Reshaping an antibody against a Pseudomonas single-stranded DNA-binding protein

The surface this antibody covers on Pseudomonas single-stranded DNA-binding protein is made mostly of beta strands, along with a few of the loops that join them. It mixes lysines and acidic residues with small polar side chains and aromatic rings. The binder is an Fv, a pair of variable domains called VH and VL.

Target sequence: MELKVEVEGIKKSGVSKSNTPYFILACYVVLPGVKHPQACDLFSDKALNPGTYDVPAAFSIKENRPHFELKLSEAKGSKIGQAA

Starting Fv: VH: EVQLVESGPALVKPTQTLTLTCSFSGFSLSDSGVFISWIRQPPGKALEWLALIIDNSDDSYITYSSSLKTRLTISKDTSKSQVVLTMTNMDPVDTATYYCARGEIDTSSNGFALDLWGRGTLVTVSS VL: QPVLTQPPSASGTPGQRVTISCSGSSSNFGDYSVSWYQQVPGTAPKLLIYGNSKRESGVPDRFSGSKSATSASLAISGLQSEDEADYYCAAEEGSGSLYSVFGGGTKLTVL

Predicted complex (target, then binder):
């Protein structure tokens, strides 16, 4: 399952414990059944340029409730934004 | 010396709001990849992660336990080296030792771990 | 977030090797990072292992961690009486939205 994620830019970046980079990205996520994209900050090991991405979502069951998690490291550029 | 100390009331009545303060020294939340988490442990029971907060430029990056998120608020005051946790509508089942802990992000393993813990503070919820 | 299952207890005699397992309930457990904590009764937890297998500074090399797609394991070789404690695994989601969850804990008794 993939979700549309609109990356607006890098809000914060730094170097992690193992001297590898980290980023906090200002994003909007398009959720199924929700009319408007939802703002959220997302953690990433990659600097993503502003744009729309297709991001794989993994699901899991916790306490008999479905949860999904965005695999932002596997984000791919979206083709949908070309429909203008 | 690097340390964290939890402070707050030892006794809270049902329905009241709990406010806990984590005061830390020897490091800054503005240090790269550093975060503070809150964890609780009911007497004789397992650890339960509650929330984390990372400095995020002019504001904070925050996540909460999914089961408790509607009751939790976490905030920071970097100039005072403090993080504050607020938990609303306390109930006797929330009786626990509450810990604050420091950790560092580790993107090489897509993880983070809590490398320094406070001593904890026991909060009893009783009428 | 996964549910982490640990055996409630484990035991060994001094000098033996003991392993403590941590099983994840989620189909994507392989994507989580695992850490291990030691808690001596009446004290705060102490970090032993992070990033599945990396030893925290000051932790003896007789402690080691490993992880597969479905479980994680803490091994203690050369068991000592001071190792008697509760041990917790934790799984961390380190990409997207950062979350952590703890296992139920394992009480290790040194006979």
């Amino acid at each position: 399952m993939e979700l549309k994620v609109e990356v607006e830019g890098i809000k914060k970046s730094g170097v992690s414990k193992s001297n590898t980079p980290y980023f906090i990205l200002a994003c909007y996520v398009v959720l199924p059944g929700v009319k408007h994209p939802q703002a959220c900050d997302l953690f990433s090991d990659k600097a993503l340029n502003p744009g729309t991405y297709d991001v794989p979502a993994a699901f899991s069951i916790k306490e008999n409730r479905p949860h999904f998690e965005l695999k932002l490291s596997e984000a791919k550029g979206s083709k949908i934004g070309q429909a203008a | 010396e690097v340390q964290l100390v939890e402070s707050g009331p030892a006794l809270v009545k049902p329905t009241q709001t709990l406010t806990l303060t984590c005061s830390f020294s020897g490091f800054s939340l503005s240090d790269s990849g550093v975060f503070i988490s809150w964890i609780r442990q009911p007497p004789g029971k397992a650890l339960e992660w509650l929330a984390l907060i990372i400095d995020n430029s002019d504001d904070s990056y925050i996540t909460y336990s999914s089961s408790l998120k509607t009751r939790l608020t976490i905030s920071k005051d970097t100039s005072k080296s403090q993080v504050v946790l607020t938990m609303t509508n306390m109930d006797p089942v929330d009786t626990a030792t509450y810990y604050c802990a420091r950790g560092e992000i580790d993107t090489s393993s897509n993880g983070f771990a809590l490398d320094l813990w406070g001593r904890g503070t026991l909060v009893t919820v009783s009428s | 977030q996964p549910v982490l299952t640990q055996p409630p207890s484990a035991s060994g005699t001094p000098g033996q090797r003991v392993t403590i397992s941590c099983s994840g309930s989620s189909s994507n457990f392989g994507d989580y990072s695992v850490s291990w904590y030691q808690q001596v009764p009446g004290t705060a937890p102490k970090l032993l292992i992070y990033g599945n297998s990396k030893r925290e500074s000051g932790v003896p090399d007789r402690f080691s961690g490993s992880k597969s797609a479905t479980s994680a394991s803490l091994a203690i070789s050369g068991l000592q009486s001071e190792d008697e404690a509760d041990y917790y695994c934790a799984a961390e989601e380190g990409s997207g939205s950062l979350y952590s969850v703890f296992g139920g804990g394992t009480k290790l008794t040194v006979l």

Structures and binding outcomes here are all computed, and none has been checked by experiment. Each variant is built on the incumbent, the best design so far, and compared with it. Binder residues carry a VH or VL label, while unlabelled residues belong to the target. Numbering runs sequentially along each chain and follows no antibody scheme.

1. Problem: Could VH N56A + VL E93Y weaken the interaction with the target? Solution: Unlikely; predicted binding is far stronger. In CDR-L3, VL E93 sits near the similarly charged E69, whereas tyrosine packs against E69 and hydrogen-bonds to the L70 backbone. In CDR-H2, VH A56 keeps the asparagine's contact with K11 but gives up I24 and a hydrogen bond to D41. Trading repulsion for packing plausibly helps, though neither substitution is tested alone. Both enter the incumbent.

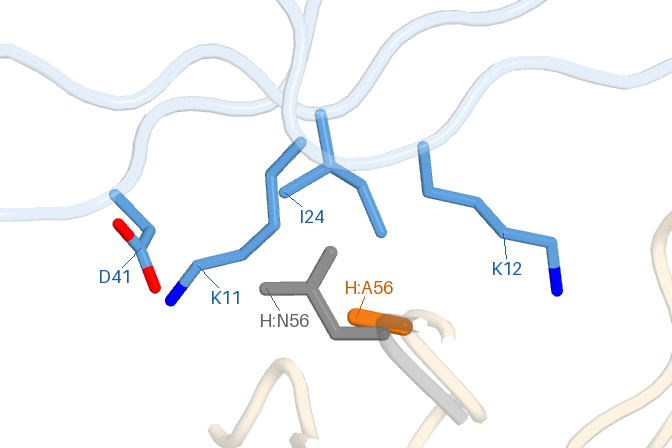
VH N56A near K11, K12, I24 and D41, with the old side chain gray, the new one orange and target residues blue. In every panel, a dashed line is a polar contact in that particular model; only those that persist from model to model count as bonds in the text.

2. Problem: Is VH G33D + VH S57D a good idea or a bad one for binding? Solution: Neither, really; predicted binding holds about steady. VH G33, in CDR-H1, bonds to Y22 through its backbone. Aspartate there packs on G14, V15 and Y22 and hydrogen-bonds to the latter two. VH D57 only grazes K11, and VH D55 loses its salt bridge to K12. Gains and losses may cancel, and the incumbent stays.

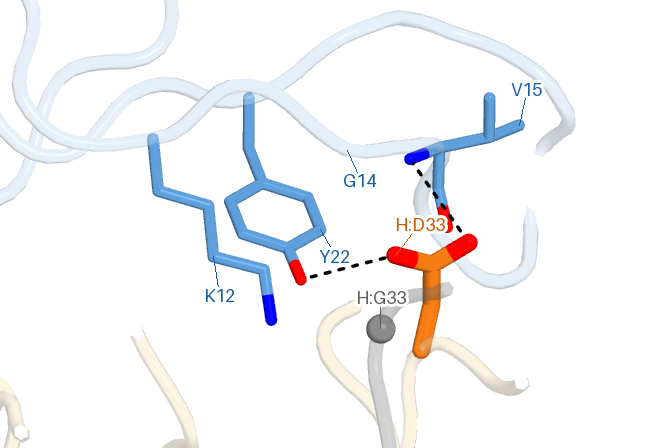
VH G33D beside K12, G14, V15 and Y22.

3. Problem: Hypothetically, would VH Y61I + VH I105W make this binder worse or better? Solution: Far worse, by prediction. In the incumbent, VH Y61 lies across I24, D41, L42 and F43, while VH I105 in CDR-H3 packs against S16, Y22 and F43. The variant has no reliable placement on the target. Losing a broad ring or crowding a snug site could each be responsible.

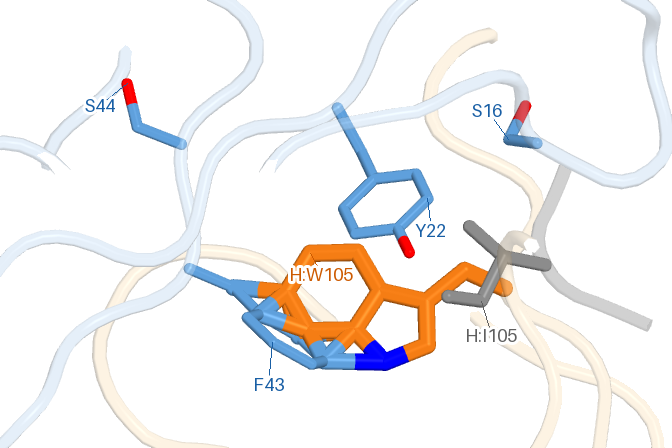
VH I105W with S16, Y22, F43 and S44.

4. Problem: Would you expect VH S32F + VH S60H to destabilise the complex? Solution: Yes, it is predicted to be much less stable. VH S32 hydrogen-bonds to the V15 backbone; phenylalanine lacks the hydroxyl and merely brushes that area. VH H60 finds no lasting contact where serine skimmed D41. The salt bridges from VH D55 to K12 and VH D59 to K11 also go, suggesting that CDR-H2 is disturbed.

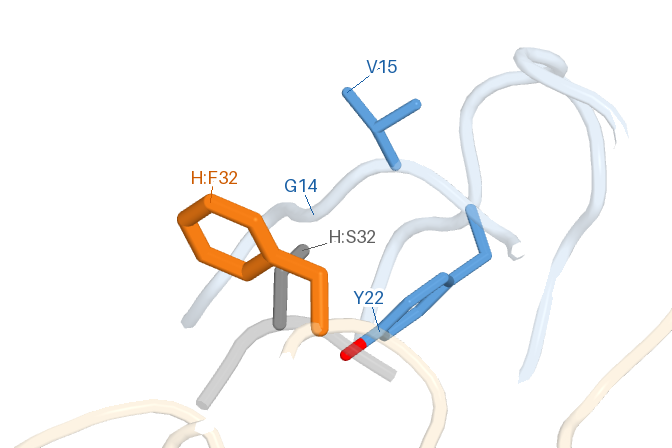
VH S32F next to G14, V15 and Y22.

5. Problem: Should I prioritize VH I105E + VL G96H when choosing binders to make? Solution: No; predicted binding falls sharply, and the model cannot settle on a pose. Glutamate would put a charge where VH I105 meets the rings of Y22 and F43. Histidine adds bulk where VL G96, in CDR-L3, forms a backbone-to-backbone hydrogen bond with F43. Either could be the trouble.

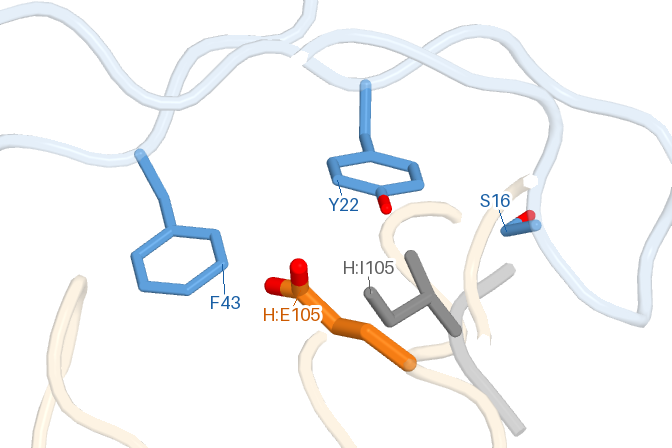
VH I105E with S16, Y22 and F43.

6. Problem: Is complex formation favoured or disfavoured by VL S95I + VL G96I? Solution: Strongly disfavoured, in the model. VL I96 keeps the backbone bond to F43 and adds packing on E69, L70 and L72. But VL I95 cannot make serine's hydrogen bond to the L72 backbone, and VH D55 loses its salt bridge to K12. The added hydrophobic contact apparently fails to compensate.

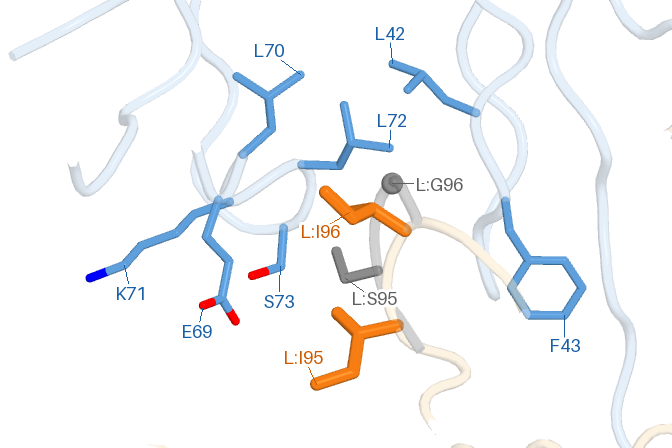
VL S95I + VL G96I among L42, F43, E69, L70 and L72.

7. Problem: Could VH Y61D + VH T107Y weaken the interaction? Solution: Yes, a large loss is predicted, with no dependable pose. VH T107, in CDR-H3, hydrogen-bonds to S16, T20 and the P21 backbone while packing on Y22, F43 and D45, so tyrosine probably has little room. Aspartate at VH 61 would remove the ring and bring a negative charge near D41.

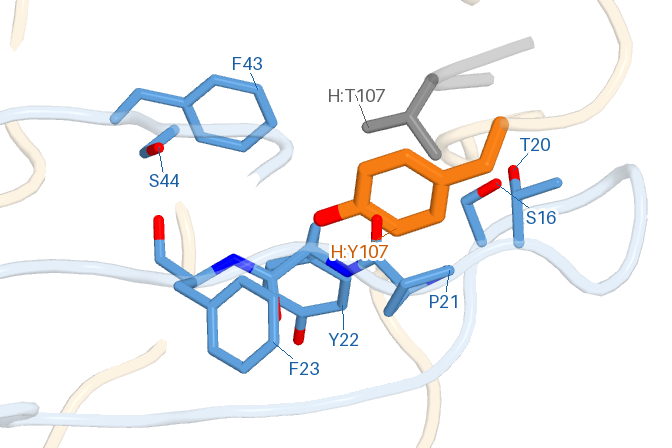
VH T107Y laid onto the incumbent's pose, with S16, T20, P21, Y22 and F43.

8. Problem: VH S57D + VH I105L: good idea or bad idea? Solution: Good idea; predicted affinity rises. VH S57 hardly reaches K12, but aspartate now forms a salt bridge with it. VH L105 gives up packing on S16 while keeping Y22, F43 and the backbone bond to K17. VH S57D made no such bridge in variant 2, so its value seems to depend on its partner. Both substitutions join the incumbent.

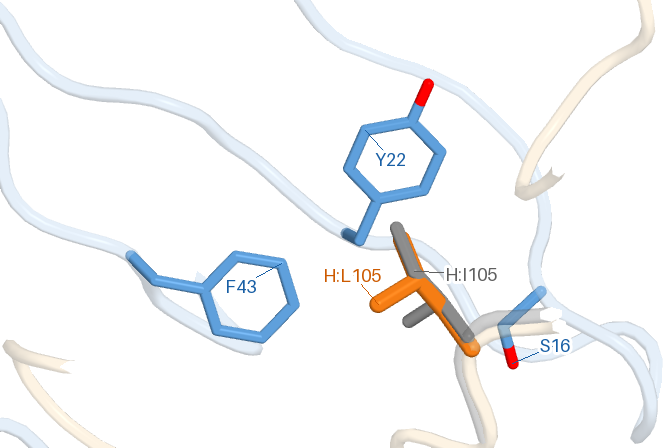
VH I105L against S16, Y22 and F43.

9. Problem: Would VH S108Q + VL G96W make the binder worse or better? Solution: Worse, the prediction says. VH Q108 preserves serine's hydrogen bonds to S18 and T20. VL W96 keeps the bond to F43 and spreads over F68, E69, L70 and L72. Meanwhile VH Y61 loses L42 and F43, and VL D31 loses its salt bridge to K71. The new bulk may cost more elsewhere than it earns locally.

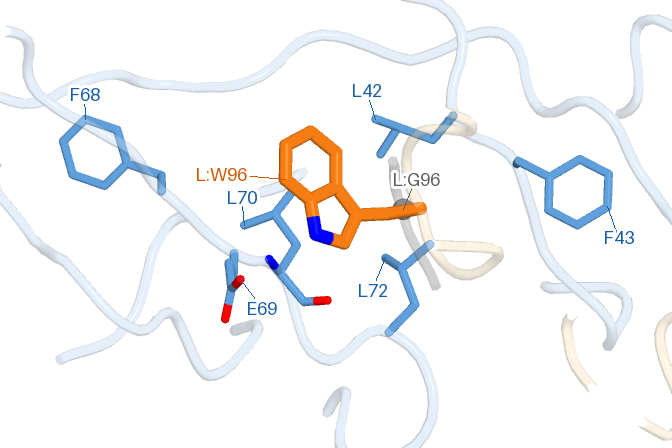
VL G96W with L42, F43, F68, E69, L70 and L72.

10. Problem: Would you expect VH D57E + VL G96N to destabilise the complex? Solution: Yes, modelled stability drops. Glutamate at VH 57 has the same charge as aspartate but loses the K12 salt bridge, so length may matter. VL N96 adds contacts with L42, E69 and L70, yet VH Y61 again lets go of L42 and F43. A side chain at VL 96 may interfere with that ring's packing.

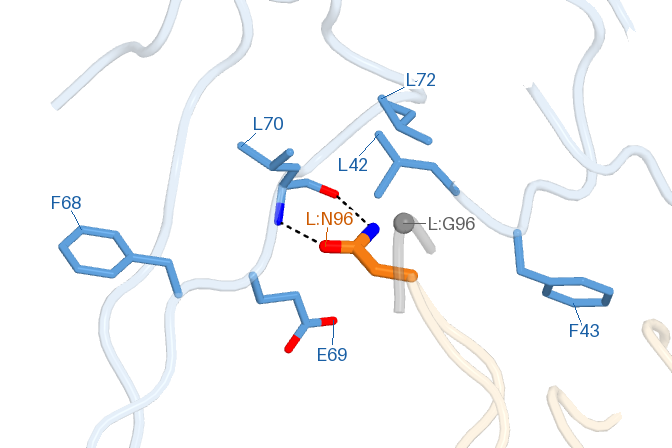
VL G96N near L42, F43, E69 and L70.

11. Problem: Should I prioritize VH D55G + VH N110L? Solution: No; computed binding falls steeply. In CDR-H3, VH L110 reaches F43 where asparagine had no stable contact. Glycine, however, removes the VH D55 salt bridge to K12. The binder shifts position, and the bridges from VH D57 to K12 and VH D59 to K11 vanish too. These acidic residues may help hold the orientation.

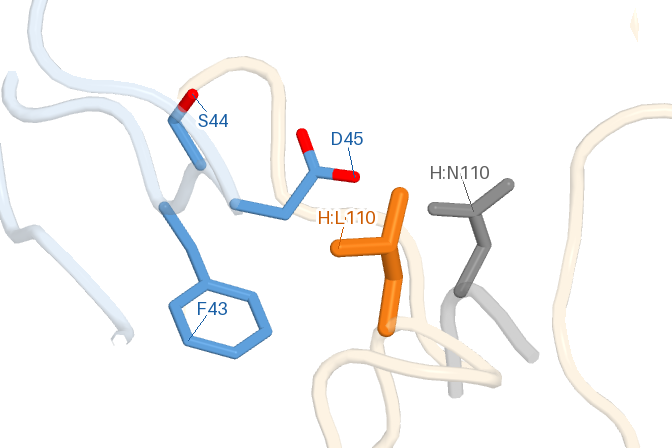
VH N110L beside F43, S44 and D45.

12. Problem: Is complex formation favoured or disfavoured by VL S97D + VL L98I? Solution: Neither; predicted formation is about the same. In CDR-L3, VL I98 packs on F43 as leucine does, and VL D97 only brushes L42 where serine made no lasting contact. A conservative swap and a peripheral one seem to be tolerated. The incumbent stays.

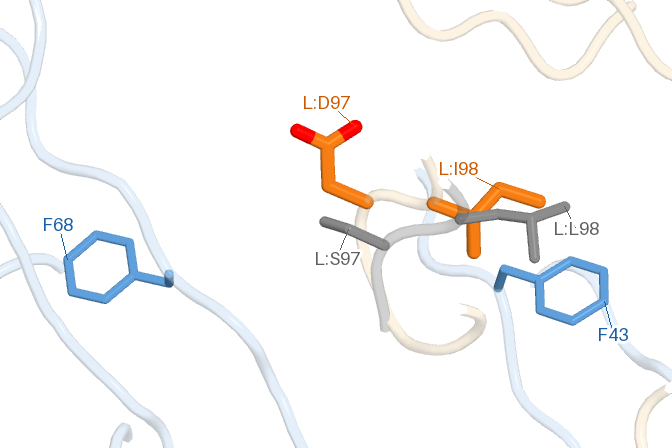
VL S97D + VL L98I with F43 and F68.

13. Problem: Could VH L105A + VL Y32R weaken the interaction? Solution: Yes, it is predicted to be far weaker. In CDR-L1, arginine turns the VL Y32 hydrogen bond with E69 into a salt bridge. VH A105 still touches F43 but loses Y22 and the backbone bond to K17, while VH T107 detaches from S16. A loosened CDR-H3 plausibly outweighs the new charge pair.

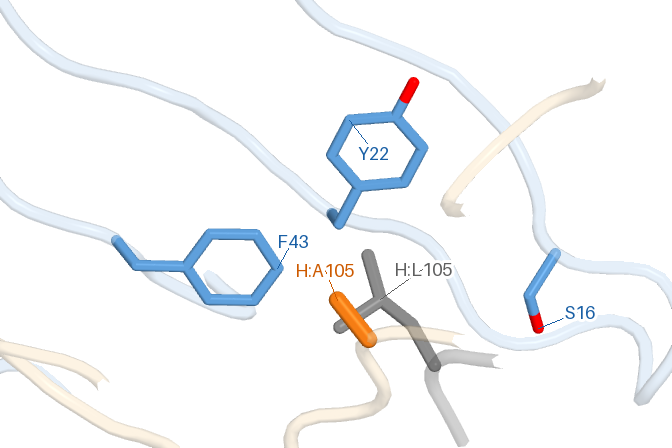
VH L105A with S16, Y22 and F43.

14. Problem: Is VH E104R + VL G94A a good idea or a bad one? Solution: Bad idea; predicted binding drops heavily, and no trustworthy pose emerges. VH E104, in CDR-H3, forms a salt bridge with K17, which arginine would be expected to repel. VL G94 only just reaches F43, but a methyl group there could alter the shape of CDR-L3.

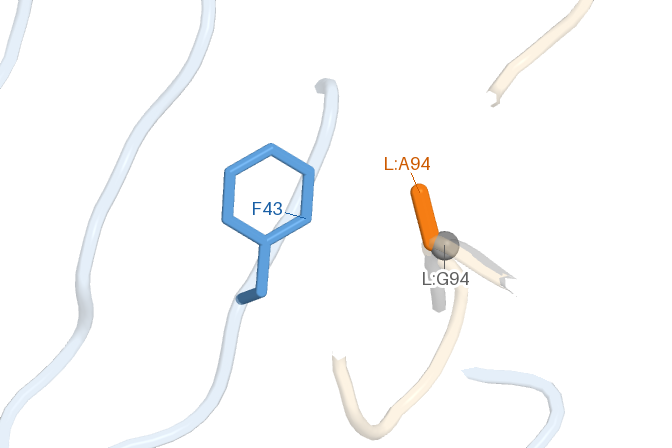
VL G94A laid onto the incumbent's pose, near F43.

15. Problem: Hypothetically, would VL Y50F + VL L98P make the binder worse or better? Solution: Much worse in the model, which cannot place it with confidence. VL Y50 is a framework residue packing on K17, and phenylalanine removes only its hydroxyl. Proline replaces the leucine resting on F43 and restricts the backbone. That looks the harsher change, but the pair cannot be separated.

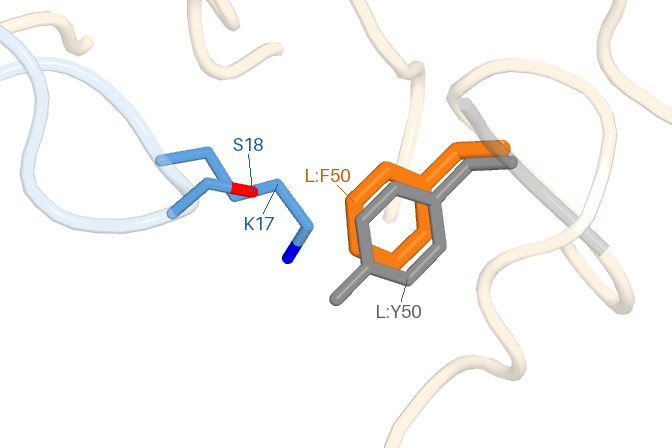
VL Y50F beside K17 and S18.

16. Problem: Would you expect VH T107S + VL Y32G to destabilise the complex? Solution: Yes, a large destabilisation is predicted. VH S107 keeps its contacts with T20, P21 and Y22 but loses S16, F43 and D45. VL G32 gives up the hydrogen bond to E69. Threonine's methyl group may help seat CDR-H3, although the missing tyrosine could matter as much.

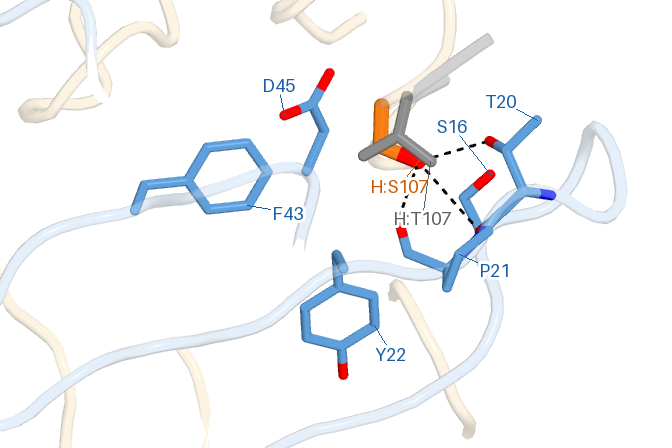
VH T107S among S16, T20, P21, Y22, F43 and D45.

17. Problem: Should I prioritize VH S108T + VL G96L? Solution: No; predicted binding is far poorer, with no convincing pose. Threonine adds a branch where VH S108 bonds to S18 and T20, and leucine adds bulk beside the VL G96 backbone bond to F43. There are no contacts to explain the result, but it matches the other variants that replace this glycine.

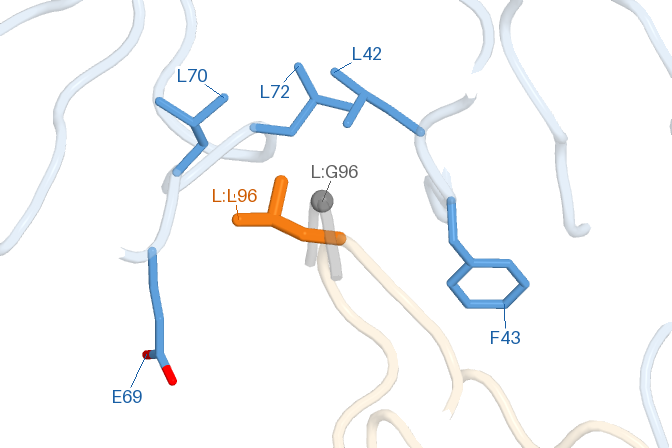
VL G96L with L42, F43, E69, L70 and L72.

18. Problem: Is complex formation favoured or disfavoured by VH A113W + VL S97R? Solution: Favoured, by prediction. Neither original residue holds a stable contact. VH W113, in CDR-H3, now packs on K17, while VL R97 lightly touches L42 and H67. VH I54 gains packing on F43, though VH T107 sheds some contact with S16 and T20. An aromatic ring suits lysine's long side chain and may explain the gain, but is not tested alone. Both substitutions are kept.

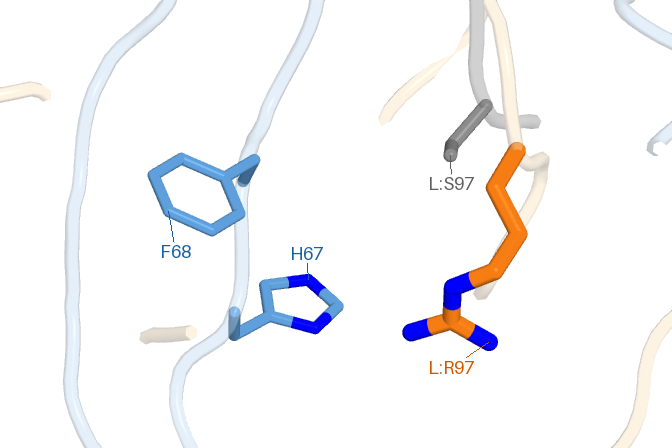
VL S97R near H67 and F68.

The best design is variant 18, predicted to bind far better than the starting Fv and modelled with a confident interface. It carries VH N56A + VH S57D + VH I105L + VH A113W and VL E93Y + VL S97R.

Final Fv: VH: EVQLVESGPALVKPTQTLTLTCSFSGFSLSDSGVFISWIRQPPGKALEWLALIIDADDDSYITYSSSLKTRLTISKDTSKSQVVLTMTNMDPVDTATYYCARGELDTSSNGFWLDLWGRGTLVTVSS VL: QPVLTQPPSASGTPGQRVTISCSGSSSNFGDYSVSWYQQVPGTAPKLLIYGNSKRESGVPDRFSGSKSATSASLAISGLQSEDEADYYCAAEYGSGRLYSVFGGGTKLTVL

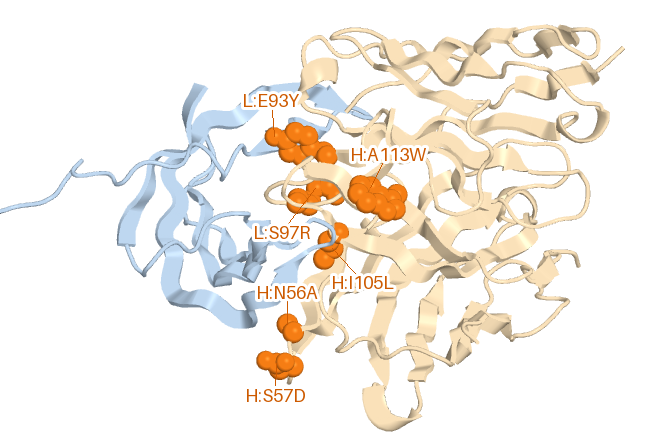
The whole final complex, with the target pale blue, the binder pale orange and side chains that differ from the start as orange spheres.

So what does this target want? Substitutions always come in pairs here, so preferences at single positions are inferences. The predictions favour hydrophobic cover around F43, supplied by VH I54, VH Y61, VH L105 and VL L98, where isoleucine also seems acceptable. At VH 105 they favour a medium aliphatic side chain over a tiny, bulky or charged one. Along the stretch from S16 to Y22, they favour keeping the small hydrogen-bonding residues VH T107 and VH S108, with VH S32 nearby at V15.

Around the lysines, the predictions favour acidic partners: VH D55 and VH D57 for K12, VH D59 for K11, VH E104 for K17 and VL D31 for K71. K17 also takes aromatic packing from VH W113 and VL Y50. At E69 they favour tyrosines, VL Y32 and VL Y93, over a like charge.

The predictions argue against giving VL G96 a side chain, since every variant that does so fares worse, even when it adds contacts. They also discourage removing the VH Y61 ring, resizing VH T107, reversing the charge facing K17 or putting proline at VL 98. The predicted gains come from variants that ease a repulsion or add contact at underused positions while leaving the core largely intact.